# Minibinder mutations at the interface with 8-oxo-dGTP diphosphatase

The target is 8-oxo-dGTP diphosphatase from Gammaproteobacteria.

Target sequence: MLEVSKAIIYHRNDYLLQLRDHTPGIVYAGVWSFFGGAIEAGETPWQALQRELTEELEWQPDTGVYLYDWVNPEHPCRIHFFTVPFTGERSALVLHEGQDLGWFNLDEVAHHSQMAPHVMQHLKCAHNHLSDSEISLTADVSLR

Starting minibinder sequence: QTALEIRIKNLRNFIQIYEEDLAELARLIAAGGPEVEYYKEMYEFTQASKEHAEEFLAEALAEQ

All structures and mutation effects described here are inferred from computational predictions, not measured.

## Contacts of the two binder helices

Mutant K9R+F56L has lower predicted affinity than the starting design, which serves as the template, the best binder so far. Binder Lys9, in helix 1, forms a salt bridge with target Asp132, and Phe56, in helix 2, lies against target Asp69, Trp70 and Val71. Arginine keeps the charge, while leucine replaces a flat ring with a smaller, branched group. The mutant cannot be placed reliably, so its contacts are unknown.

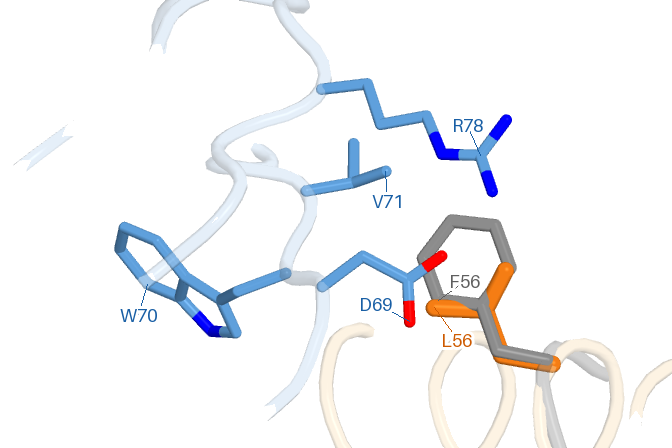
F56L, overlaid on the template's pose near target Asp69, Trp70, Val71 and Arg78, with the old side chain gray, the new one orange and target residues blue. These views use one predicted model apiece and draw its polar contacts as dashes; a bond that most other predictions lack is treated as absent in the text.

For N13D+I17V, the predicted effect is negative. In helix 1, Asn13 touches target Cys125 and hydrogen-bonds to target Asn128, while Ile17 rests on target Lys124 and Cys125. Aspartate lacks the side-chain hydrogen-bond donor, and valine shortens the hydrophobic reach. Either change could loosen the hold on this target helix, but the mutant's position is uncertain.

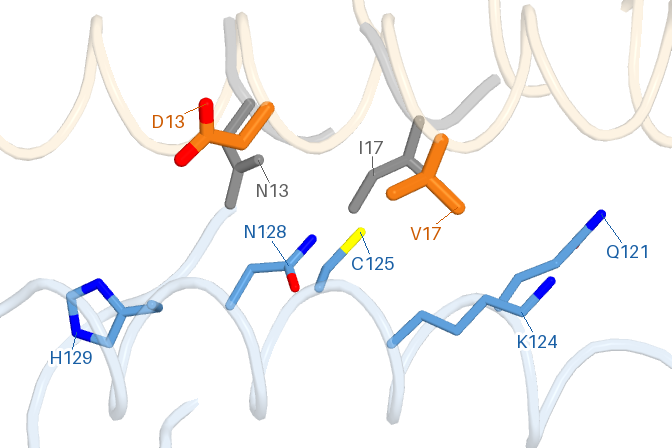
N13D and I17V beside target Gln121, Lys124, Cys125, Asn128 and His129.

Predicted affinity falls with R7D+F14N. Binder Arg7 touches target Tyr66 and pairs with target Asp69, although the like-charged target Arg78 is close. Binder Phe14 sits among target Tyr68, Trp70, His122 and Cys125. No dependable complex emerges, plausibly because aspartate would repel Asp69 and a small, polar asparagine would leave the aromatic-lined site poorly filled.

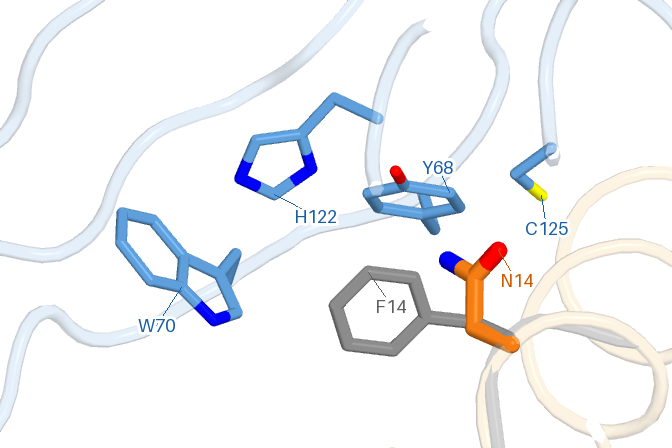
F14N, overlaid on the template's pose among target Tyr68, Trp70, His122 and Cys125.

F14Y+F56K also has a negative predicted effect. It adds a hydroxyl to the binder ring next to target Tyr68 and Trp70, and swaps the ring over target Trp70 and Val71 for a flexible, charged chain. Both mutations bring polarity to largely nonpolar contacts, and with the binding mode unresolved, their shares cannot be separated.

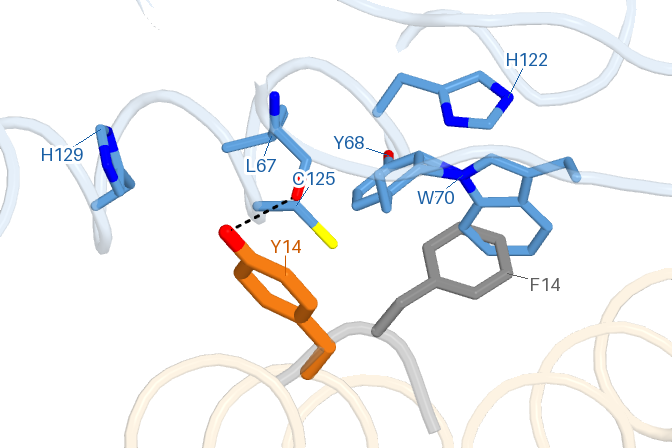
F14Y with target Leu67, Tyr68, Trp70, His122, Cys125 and His129.

K9R alone lowers predicted affinity. Arginine could in principle keep the salt bridge from binder position 9 to target Asp132, yet the mutant has no well-defined placement. Its longer, flatter charged end may fit less well, although the contacts do not show why. The decline of K9R+F56L therefore says little about Leu56.

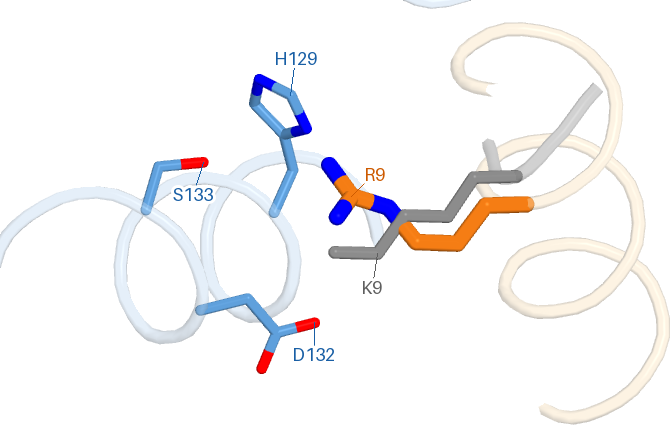
K9R near target His129, Asp132 and Ser133.

The predicted effect of T46R+F56E is negative. Thr46, in helix 2, only grazes target His118 and Gln121, and arginine adds considerable bulk there. Glutamate removes the Phe56 ring and would put a negative charge near target Asp69. Crowding and repulsion are both possible, but the modelled complex is too uncertain to distinguish them.

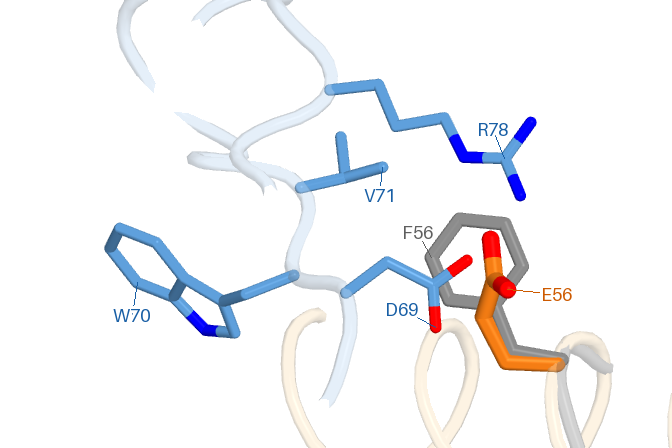
F56E, overlaid on the template's pose by target Asp69, Trp70, Val71 and Arg78.

With F14Y+F45A, predicted affinity falls. Phe45, in helix 2, covers target Trp70, Pro73, Glu74 and His118, a surface that alanine's methyl group could hardly span. The added hydroxyl at binder position 14 may carry its own cost. Neither idea can be checked, as the mutant finds no clear seat on the target.

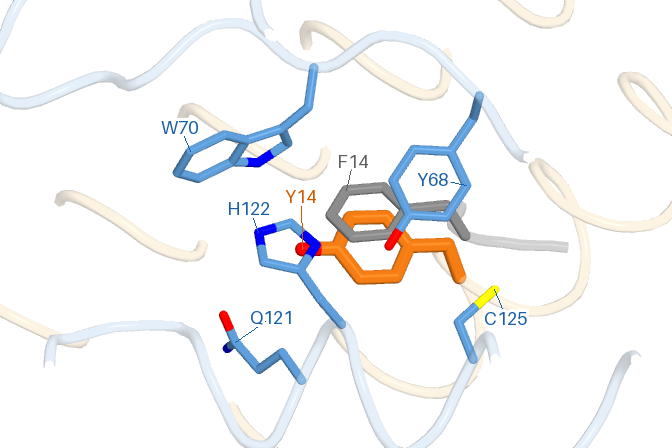
F14Y amid target Tyr68, Trp70, Gln121, His122 and Cys125.

## Around target Trp70 and Tyr68

A53S raises predicted affinity. Ala53, in helix 2, has no consistent contact with the target, whereas serine just brushes target Trp70. The small hydroxyl may fine-tune how the helix sits, but so faint a contact does not explain the gain. This mutant becomes the template.

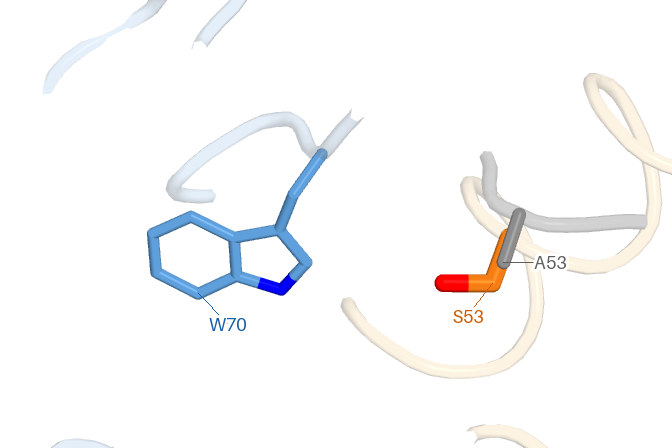
A53S next to target Trp70.

Predicted affinity falls sharply for F45Y+S49N. In the current template, binder Phe45 leans on target Glu74, while Ser49 hydrogen-bonds to target Trp70 and touches target Pro73. Both replacements are larger, and asparagine places its polar atoms farther from the backbone than serine does. They may crowd the target loop, though no trustworthy arrangement is obtained.

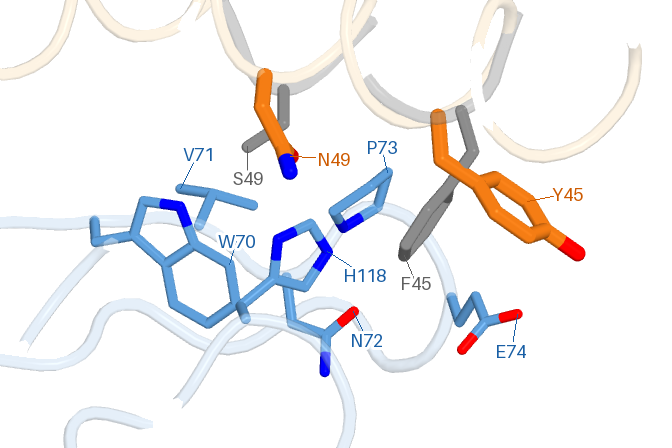
F45Y and S49N, overlaid on the template's pose along target Trp70 to Glu74 and His118.

K9S+N10H has a strongly negative predicted effect. Serine gives up the binder's salt bridge to target Asp132. Asn10, in helix 1, hydrogen-bonds to the backbone of target Leu67 and to target His129, and a bulkier histidine ring may be unable to reproduce that geometry. The mutant's orientation is unsettled, and either loss could be responsible.

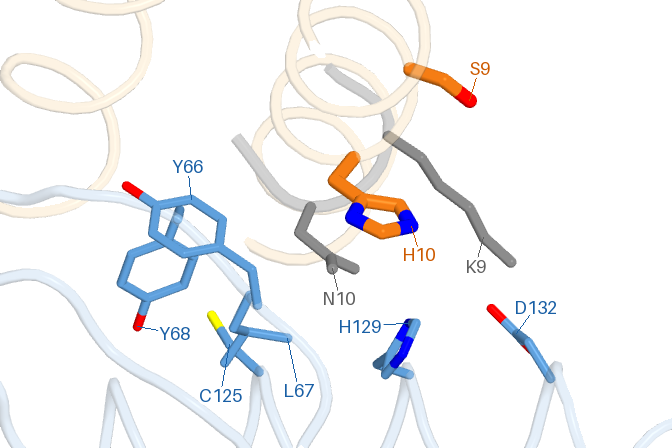
K9S and N10H near target Tyr66, Leu67, Tyr68, Cys125, His129 and Asp132.

For F45Y+S53A, predicted affinity drops steeply. The mutant undoes the favorable serine near target Trp70 and adds a hydroxyl to the binder ring beside target Glu74, leaving no credible docked structure. Both mutants containing Tyr45 fare badly, which casts suspicion on it, but reverting position 53 probably contributes here.

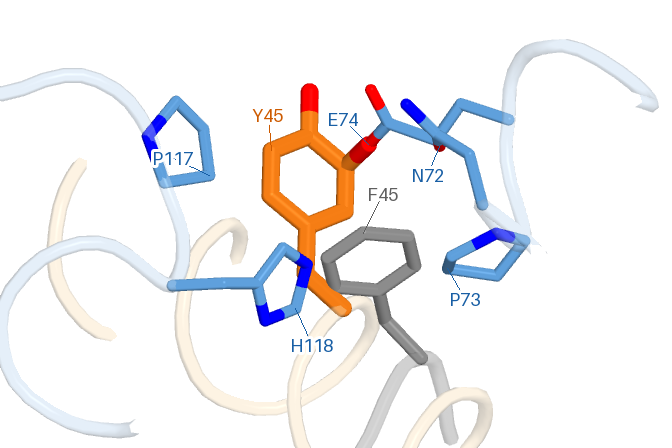
F45Y by target Asn72, Pro73, Glu74, Pro117 and His118.

## The target helix and its neighboring strand

F14Y+E51K gives a large fall in predicted affinity. Binder Phe14 is enclosed by target Tyr68, Trp70, Gln121, His122 and Cys125, whereas Glu51, in helix 2, has no lasting target contact. The mutant's fit is undetermined. Since Tyr14 has now appeared in three unfavorable pairs, the site may lack room or a partner for its hydroxyl, although the charge reversal could also matter.

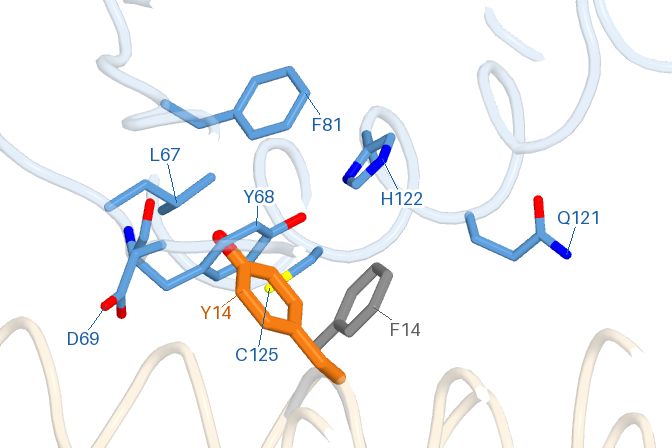
F14Y, overlaid on the template's pose among target Leu67, Tyr68, Asp69, Phe81, Gln121, His122 and Cys125.

The single mutation I17S has a strongly negative predicted effect. Binder Ile17 lies across target Gln121, Lys124 and Cys125, and with serine the complex is no longer well defined. A short, polar side chain probably cannot cover this stretch of helix. A need for hydrophobic bulk would also fit the earlier decline of the mutant containing Val17.

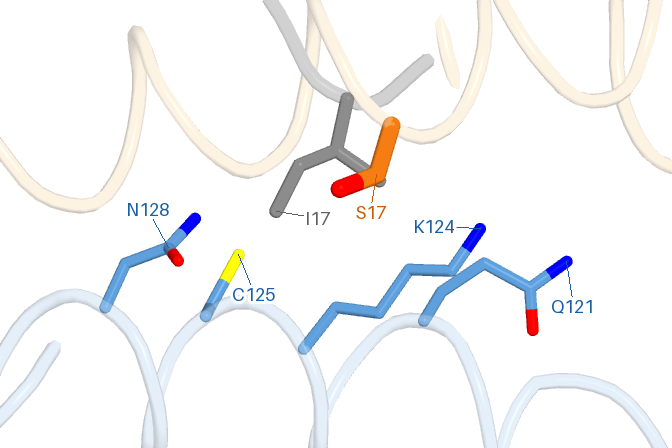
I17S facing target Gln121, Lys124, Cys125 and Asn128.

T46V lowers predicted affinity. Binder Thr46 makes no persistent target contact in this template, and valine has nearly the same shape, with a methyl in place of the hydroxyl. Even so, the mutant's placement becomes doubtful. The template's contacts do not account for this, though the hydroxyl may be useful so close to target Gln121.

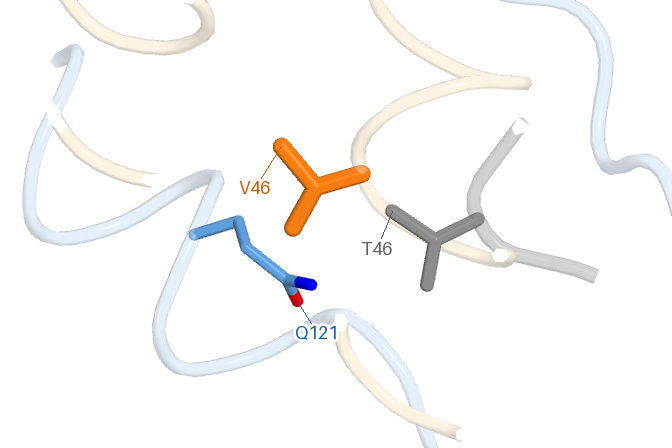
T46V near target Gln121.

With F14L+H52Y, predicted affinity rises greatly. Binder Leu14 keeps the phenylalanine's contacts with target Tyr68, His122 and Cys125 but not those with Trp70 and Gln121. In helix 2, His52 touches target Val71, and tyrosine extends this contact to target Pro73. Elsewhere, binder Met42 meets target Pro117 and binder Phe45 gains contact with Trp70, while binder Asn10 loses its hydrogen bond to the target Leu67 backbone.

A more compact hydrophobe at position 14 may let the helices settle differently, and the larger ring at 52 suits stacking against proline. Neither mutation is tested alone, so the gain belongs to the pair. Both join Ser53 in the new template.

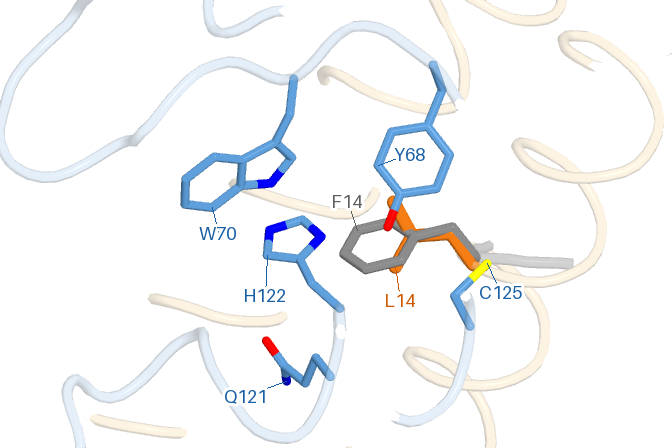
F14L within the site formed by target Tyr68, Trp70, Gln121, His122 and Cys125.

R7I leaves predicted affinity essentially unchanged. Like arginine, isoleucine at this binder position lies against target Tyr66 and Tyr68. The salt bridge to target Asp69 disappears, but so does the like-charge approach to target Arg78, and the two may offset each other. Binder Leu14 also loses touch with target His122. The template retains Arg7.

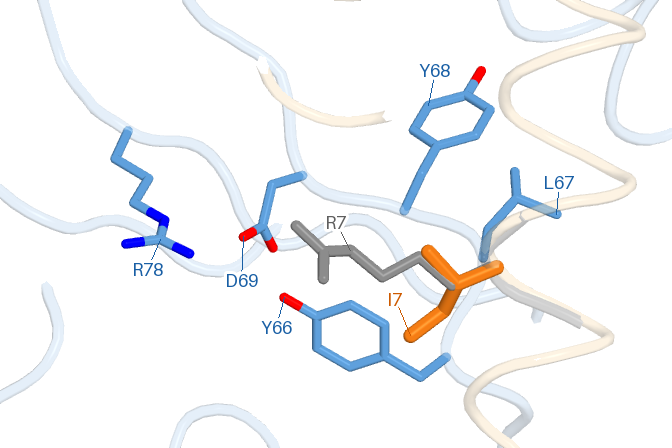
R7I alongside target Tyr66, Leu67, Tyr68, Asp69 and Arg78.

The predicted effect of N10G+S49Q is strongly negative. Binder Asn10 contacts target Leu67, Tyr68 and His129, hydrogen-bonding to the last, whereas glycine only skims target Tyr68 and Cys125 and tends to destabilize helices. Binder Ser49 lightly touches target Trp70 and Pro73, and glutamine presses on Pro73.

Binder Ile6 gains contact with His129, but the salt bridge from binder Asp21 to target Lys124 is lost, as are the contacts of binder Met42 with target Pro117 and binder Phe45 with Trp70. These scattered changes suggest that the whole binder shifts, through either or both mutations.

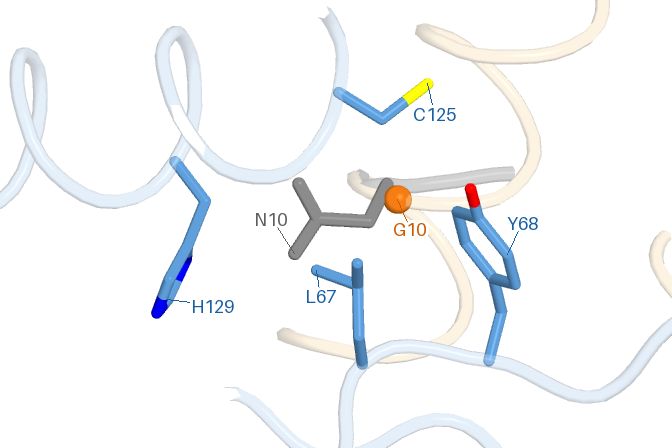
N10G beside target Leu67, Tyr68, Cys125 and His129.

## The complete interface

The best design is F14L+H52Y+A53S, with a confidently modelled interface and much higher predicted affinity than the starting binder.

Final minibinder sequence: QTALEIRIKNLRNLIQIYEEDLAELARLIAAGGPEVEYYKEMYEFTQASKEYSEEFLAEALAEQ

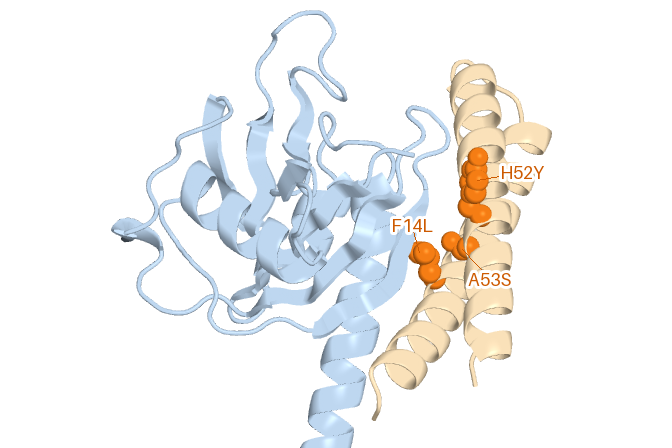
The final complex, with the target pale blue, the binder pale orange and the side chains that differ from the start as orange spheres.

On helix 1, the predictions favor nonpolar side chains flanked by polar contacts. Binder Leu14 fills the site at target Tyr68, His122 and Cys125, Leu11 also meets Tyr68, and Ile17 covers target Gln121, Lys124 and Cys125. Around them, Lys9 pairs with target Asp132, Asn10 hydrogen-bonds to target His129, and Tyr18 to target Trp70. Binder Asp21 engages both Gln121 and Lys124. Position 7 accepts arginine or isoleucine, so its salt bridge appears dispensable.

On helix 2, they favor aromatic rings at binder positions 45, 52 and 56, spread over the target strand and loop from Asp69 to Glu74. Small hydroxyl-bearing residues suit positions 46, 49 and 53, with Thr46 hydrogen-bonding to target Gln121 in the final model.

The clearest substitutions to avoid, each unfavorable on its own in the predictions, are serine at 17, arginine at 9 and valine at 46. Evidence from paired mutations also argues, less firmly, against polar groups at 14, charges at 56, larger residues at 49, and replacing Asn10 or Phe45.